User: A tryptophan on a helix of this putative methyltransferase from Selenomonadaceae faces a 90-residue minibinder. How do the two proteins meet?

Target: MDIESMARYWSQDAENYGNIIQDELASFRVEAWQKLLREKMPADTHRVLDLGCGPAFFSIILAKMGLEVTAVDCAEGMLAQARQLIEMTGVSVDLQQMDINQLDFATGSFDVIVSRNVTWTLSNPWQVYAECQRLLRPGGRLLLFDANWNMPLYDEDMARRAEDRRQECLRQYDDALEVADEVTEPLDPLQLPLSGTKRPYWDVELLRSMGFGEVHAEFDLTERLWDEKERLLYGETPLFGVFATKF

Starting binder: GLQDLYDAATKLWQKFPIEDSDLVFKLIILIFAFLREFGNDEILQLTTDFVETVVDNPDFEAVEKMKELLEKGDKQAVIDFMSDYVKENN

Predicted complex (target, then binder):
């Protein structure tokens, strides 16, 4: 899938994502994420890139920590939601429309690069990770957060358990966190290079091979970062973190 | 340069069935490590040509042989194999 198609796909459901992020900004998750991010970033962090920012949850909470945030996304619909939420919260974020496969920043421009729920969509993950290394100053860190969202497409038992969880979530909460109903530009997850890939093992090995000096993963961050409903609903695909330091 | 290799690596990853994915992933990891240690413009181009040649006509034996040579760490054997393979298949 090319970048224009990806941008149209994400833009068509952007208001729903904006609403989700607005709720997240009013929840325990702000403090929980700020604490985790502070633990993982260098003490002298100032300049941060939010890669594939969506409606800008990370950008907003990082700006509230006093950091200088640049945020990029290819989808104009997402950027429209990000602008609205940034204005509502009163923070300062340098928001730019950009293809994350072709980043236009100088070498060493950032102390930290963060990304949440984006890397599963990459069409050329090798290039993006190599660019992240280039963009980081020495001692800077890449902090990636994602889940194996598409793994149930490759594992019938996992798919069955995920459906059981969805039904239980509906029973307990009368809601299963459904995304928007109708999309006119479909995304085929089977065409994404990382679908069906065993992450974060894959990410750790790749980042080490590219010369990151220290690479670590936490395989399940959900107790800190998800509420009971999210853990019930998404428990087959827990959120992981990958943390890579440029020497 | 590196952009062409990254594109070729993505195509290689997608060309082989999921059951061969560990072999293909290991090859790609070893190639990046090899280029980081020994790479120059000529070796980068040869490696890109090798990967593209395998993508154009998928060859599991060439992938396995290349992986074995990279694991042994003999720089010249790796270069000779890639050179011979590209010449013979183009």
């Amino acid at each position: 899938m090319d970048i224009e198609s990806m941008a149209r796909y994400w833009s068509q459901d952007a208001e729903n994502y904006g609403n989700i992020i607005q709720d997240e900004l009013a929840s325990f998750r702000v403090e929980a994420w700020q604490k985790l991010l502070r633990e993982k970033m260098p003490a002298d962090t100032h300049r941060v890139l939010d890669l594939g920012c969506g409606p800008a949850f990370f950008s907003i909470i990082l700006a509230k920590m006093g950091l200088e945030v640049t945020a990029v996304d290819c989808a104009e619909g997402m950027l429209a939601q990000a602008r609205q939420l940034i204005e509502m919260t009163g923070v300062s974020v340098d928001l730019q429309q950009m293809d994350i496969n072709q980043l236009d920043f100088a070498t060493g421009s950032f102390d930290v690069i963060v990304s949440r729920n984006v890397t599963w969509t990459l069409s050329n993950p090798w290039q993006v990770y190599a660019e992240c290394q280039r963009l980081l100053r020495p001692g800077g860190r890449l902090l990636l957060f994602d889940a194996n969202w598409n793994m149930p497409l490759y594992d019938e038992d996992m798919a069955r358990r995920a459906e059981d969880r969805r039904q239980e979530c509906l029973r307990q909460y009368d809601d299963a966190l459904e995304v928007a109903d109708e999309v006119t530009e479909p995304l085929d997850p089977l065409q994404l290079p990382l679908s069906g890939t065993k992450r974060p093992y894959w990410d750790v090995e790749l980042l080490r091979s590219m010369g990151f000096g220290e690479v670590h993963a936490e395989f399940d961050l959900t107790e800190r970062l998800w509420d009971e409903k999210e853990r019930l609903l998404y428990g087959e695909t827990p959120l992981f973190g990958v943390f890579a330091t440029k020497f | 340069g590196l952009q062409d290799l990254y594109d070729a690596a993505t195509k290689l990853w997608q060309k082989f069935p999921i059951e061969d994915s560990d072999l293909v992933f290991k090859l790609i990891i070893l190639i990046f490590a090899f280029l980081r240690e020994f790479g120059n413009d000529e070796i980068l181009q040869l490696t890109t040509d090798f990967v593209e040649t395998v993508v154009d006509n998928p060859d599991f034996e060439a992938v396995e042989k290349m992986k074995e040579l990279l694991e042994k760490g003999d720089k010249q054997a790796v270069i000779d194999f890639m050179s011979d393979y590209v010449k013979e298949n183009n």

Advisor: That residue is target Trp126. Binder Tyr6, Ala9, Thr10 and Trp13 reach it from helix 1, and Ile28 and Phe32 from helix 2, which also lies against target Trp202, Leu206 and Ser209. All structures here are predicted, and the binding outcomes are computed from them rather than measured.

User: Each step alters the parent, the best binder so far. What does Phe25Val do in helix 2?

Advisor: Predicted binding is essentially unchanged, so the parent stays. The smaller valine loses target Glu205 but still rests against Trp202, which may suffice here.

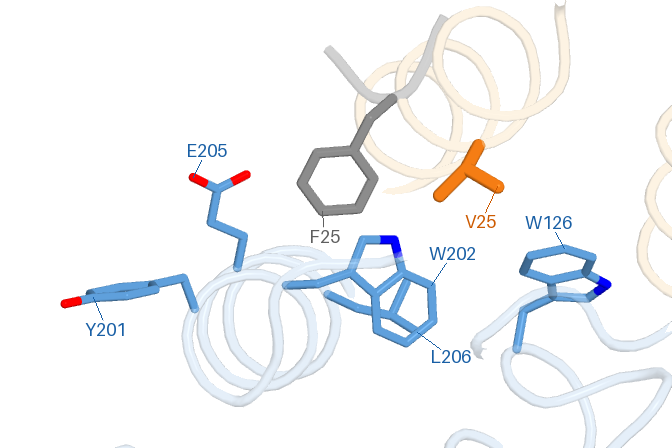
Phe25Val near target Trp202 and Glu205, with the old side chain gray, the new one orange and target residues blue. Each close-up shows one of several predicted models, with close polar atoms joined by dashes; the discussion ignores those that don't recur across predictions.

User: And Phe32Tyr, further along that helix?

Advisor: It is a poorer predicted binder and is dropped. Phenylalanine lies against target Trp126 and Leu206, where a hydroxyl may be unwelcome, but the variant has no reliable pose to confirm this.

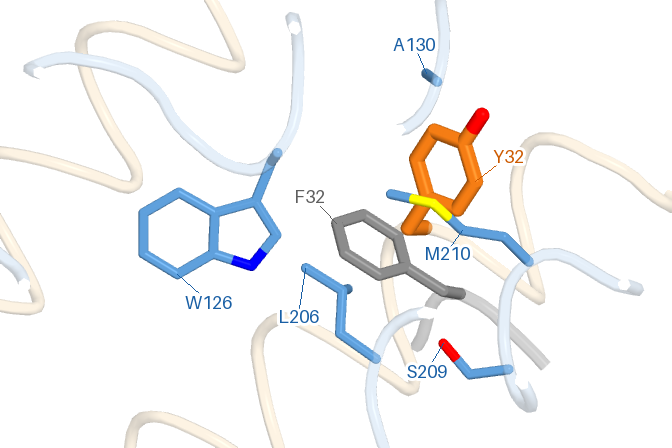
Phe32Tyr beside target Trp126, Leu206 and Met210.

User: What about Pro17His in helix 1?

Advisor: Predicted binding is greatly improved, making this the parent. Proline has no stable target contact, and histidine only grazes target Leu190 and Gln191. Elsewhere, binder Trp13 trades a hydrogen bond to target Pro193 for packing against Gln191 and Leu192, and binder Asp22 gains a hydrogen bond to target Trp202. Removing proline may let the helix settle differently.

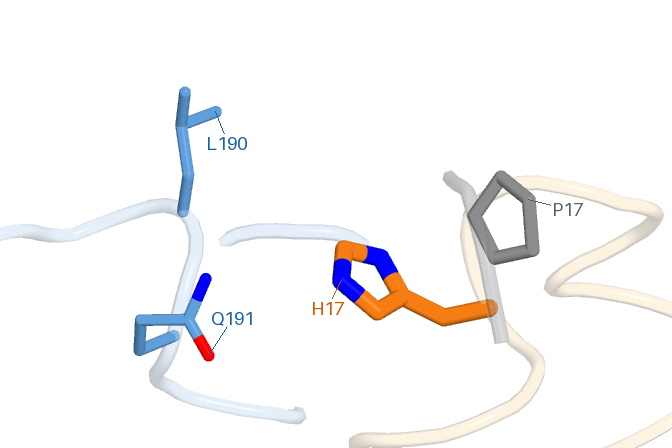
Pro17His near target Leu190 and Gln191, with the old binder overlaid on the new pose.

User: Tyr6Ala together with Lys26Trp?

Advisor: The predicted effect is strongly negative, and neither is kept. Alanine cannot reach target Ala130 as tyrosine does. Binder position 26, in helix 2, shifts from target Trp202 to Tyr201 and Glu205, while binder Asp22 also loses Trp202. Either substitution could be responsible.

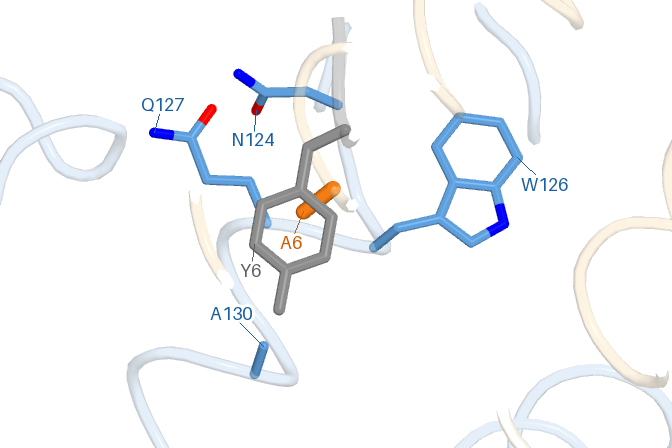
Tyr6Ala beside target Trp126, Gln127 and Ala130.

User: How does Ile29Val fare in helix 2?

Advisor: It is a better predicted binder and becomes the parent. Valine touches target Trp202, Glu205 and Leu206 just as isoleucine does, while binder Phe25 now reaches Leu206. The shorter side chain perhaps makes room for its neighbor.

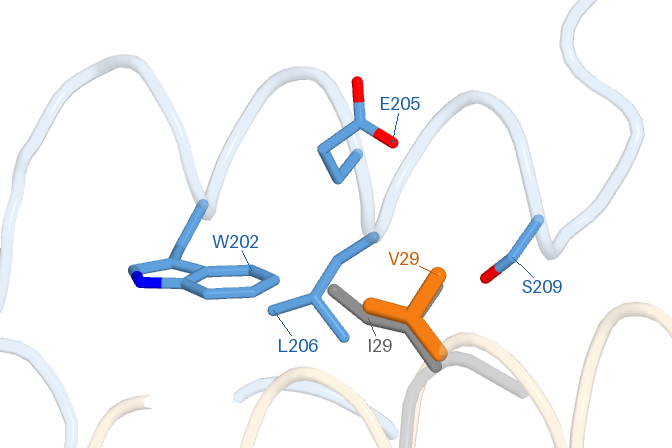
Ile29Val against target Trp202, Glu205 and Leu206.

User: What happens with Phe32Ser?

Advisor: Predicted binding is reduced, so Phe32 stays. The ring spans target Trp126, Leu206, Ser209 and Met210, whereas serine keeps Trp126 and hydrogen-bonds to Ser209. That bond apparently cannot replace the lost nonpolar packing.

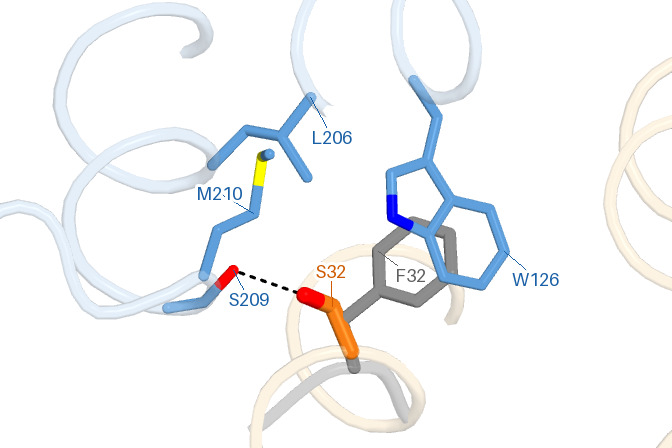
Phe32Ser among target Trp126, Leu206, Ser209 and Met210.

User: And Ala9Arg in helix 1?

Advisor: This is a far poorer predicted binder and is discarded. Alanine sits directly against target Trp126, probably leaving little room for a long, charged side chain, though the variant's placement is uncertain.

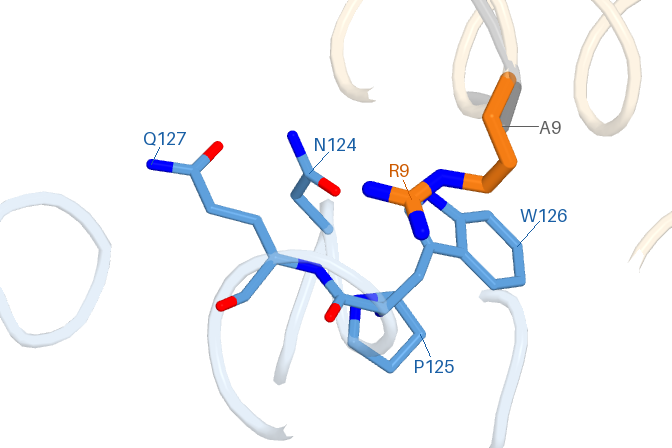
Ala9Arg near target Asn124 and Trp126, with the variant overlaid on the parent's pose.

User: What does Phe25Tyr do?

Advisor: The predicted effect is negative, and the parent stands. In this parent, Phe25 nestles among target Trp126, Pro193, Leu194, Thr197, Trp202 and Leu206. Tyrosine hydrogen-bonds to the Pro193 backbone but leaves Trp126 and both leucines, suggesting that satisfying its hydroxyl costs hydrophobic contact.

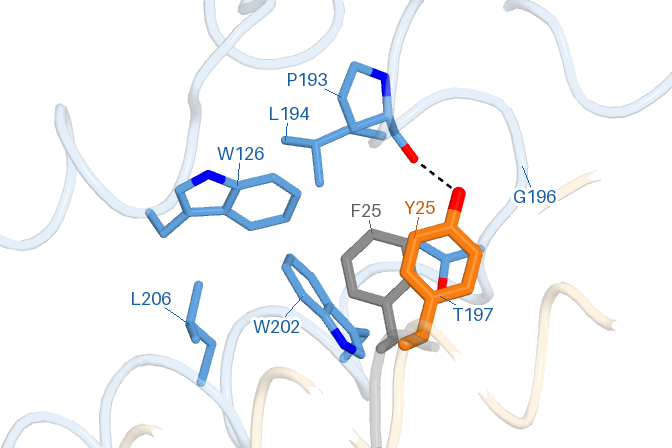
Phe25Tyr among target Trp126, Pro193, Thr197 and Trp202.

User: And Phe25Gln?

Advisor: Predicted binding is sharply reduced, so it is not kept. Glutamine hydrogen-bonds to target Thr197, Trp202 and the Pro193 backbone, yet gives up Trp126, Leu194 and Leu206. Binder Tyr6 and Thr10 also lose hydrogen bonds to Trp126. This pocket seems to prefer nonpolar occupants even when polar ones find partners.

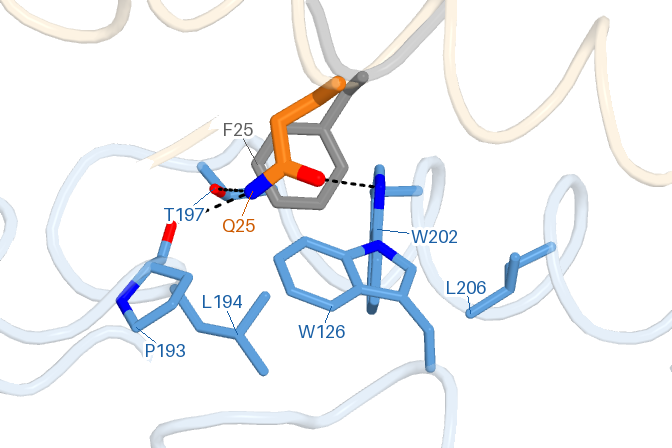
Phe25Gln among target Pro193, Thr197 and Trp202.

User: What about Tyr6Phe with Phe25Met?

Advisor: Predicted binding is improved, and both enter the parent. Phe6 retains tyrosine's contacts with target Trp126, Gln127 and Ala130. Flexible, nonpolar Met25 keeps target Trp126, Pro193 and Trp202, and its backbone hydrogen-bonds to Trp202, although it leaves Leu194, Thr197 and Leu206. Neither substitution can be credited alone.

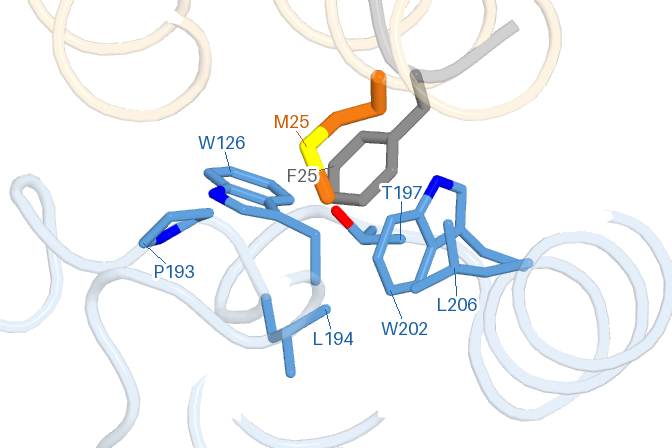
Phe25Met among target Trp126, Pro193 and Trp202.

User: Phe6Tyr with Phe32Met?

Advisor: The predicted effect is about neutral, so the parent remains. Binder position 6 keeps its contacts. Met32 only brushes target Trp126 and Met210, where phenylalanine packs, along with Leu206 and Ser209. The contacts do not explain why this looser fit is tolerated.

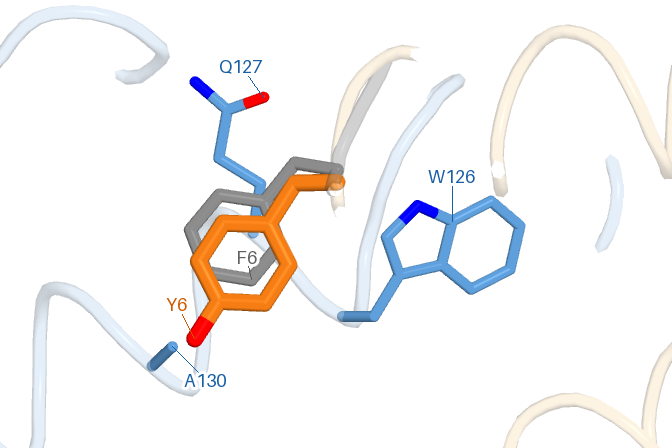
Phe6Tyr beside target Trp126, Gln127 and Ala130.

User: How about Asp7Glu in helix 1?

Advisor: This step leaves predicted binding about the same, and Asp7 stays. Aspartate scarcely reaches target Gln127 and glutamate finds no lasting partner, so the position appears peripheral.

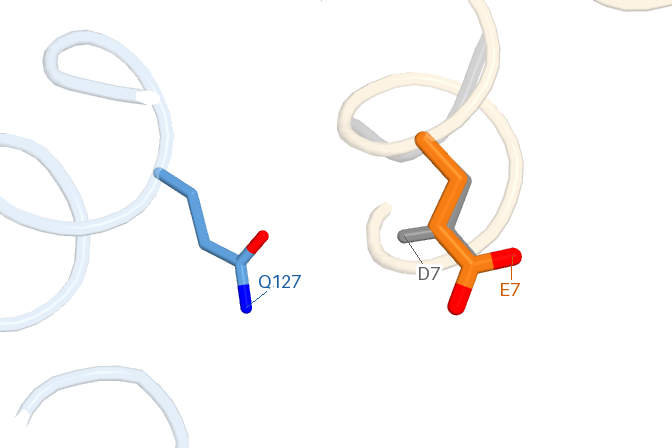
Asp7Glu near target Gln127.

User: What comes of Phe6Asn with Phe32Gly?

Advisor: The pair gives a much poorer predicted binder and is dropped. Asn6 loses target Ala130, while Gly32 loses target Trp126 and Met210 and merely skims Ser209. Removing both rings probably uncovers Trp126, and glycine may loosen helix 2, but their shares cannot be separated.

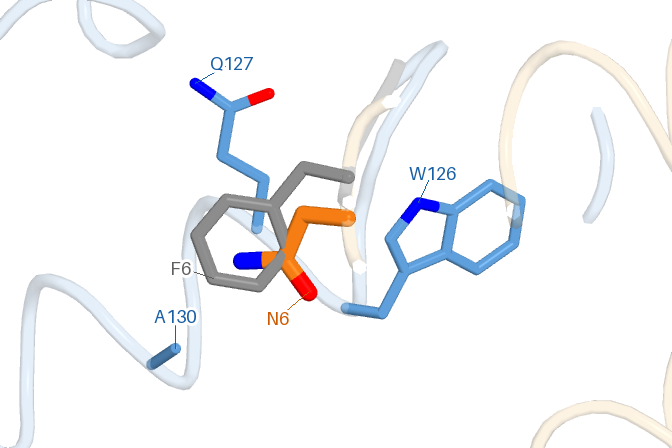
Phe6Asn beside target Trp126, Gln127 and Ala130.

User: And Met25Thr?

Advisor: Predicted binding is reduced, leaving Met25 in place. Threonine holds target Trp202 but loses Trp126 and Pro193. Since similarly sized valine is tolerated, albeit in an earlier parent, polarity may matter alongside reach.

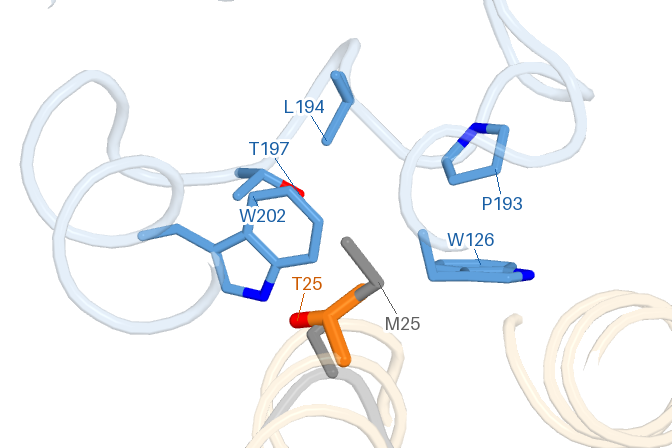
Met25Thr among target Trp126, Pro193 and Trp202.

User: What about Phe6Trp with Phe32Gln?

Advisor: The predicted effect is strongly negative, and neither is adopted. Both parent rings touch target Trp126. Extra bulk at binder position 6 or polarity at 32 could disrupt that, but without a dependable pose the cause stays open.

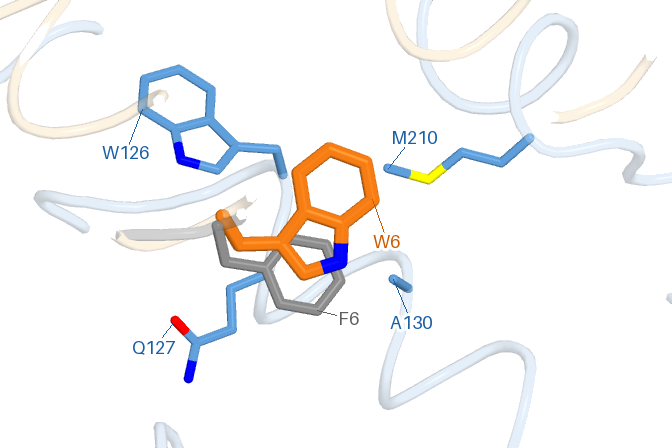
Phe6Trp near target Trp126, Gln127 and Ala130, with the variant overlaid on the parent's pose.

User: Which design is best overall?

Advisor: The one carrying Tyr6Phe, Pro17His, Phe25Met and Ile29Val. It is a far better predicted binder than the start, with a confidently modelled interface.

Final binder: GLQDLFDAATKLWQKFHIEDSDLVMKLIVLIFAFLREFGNDEILQLTTDFVETVVDNPDFEAVEKMKELLEKGDKQAVIDFMSDYVKENN

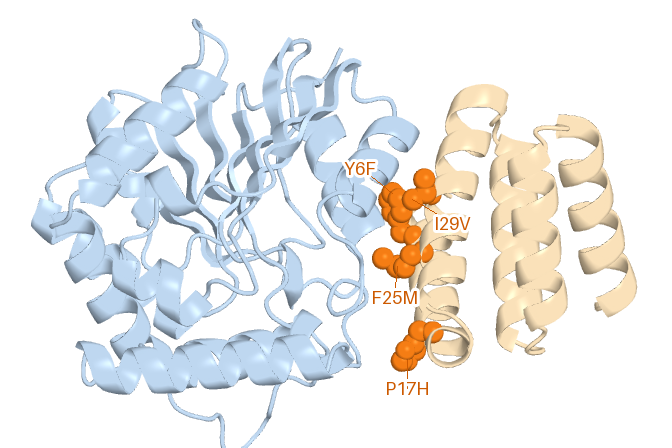
The final complex, with the target pale blue, the binder pale orange and side chains that differ from the start as orange spheres.

User: So what does this target want from a binder?

Advisor: The predictions favor a nonpolar collar around target Trp126: phenylalanine at binder positions 6 and 32, small Ala9, and Ile28. Tyr6 with Met32 is also tolerated. Toward target Trp202, they favor a hydrophobic residue such as methionine at binder position 25, and valine over isoleucine at 29. By the target loop around Gln191, they favor histidine over proline at binder position 17, with Trp13 lying along that loop. Binder Gln3, Thr10 and Arg36 add hydrogen bonds to target Gln127, Trp126 and the Ser209 backbone, respectively.

They disfavor arginine at binder position 9 and polar groups at 25 or 32, even those that form new hydrogen bonds. Alanine, asparagine or tryptophan at 6, tryptophan at 26 and glycine at 32 also look unfavorable, though that evidence comes only from paired substitutions.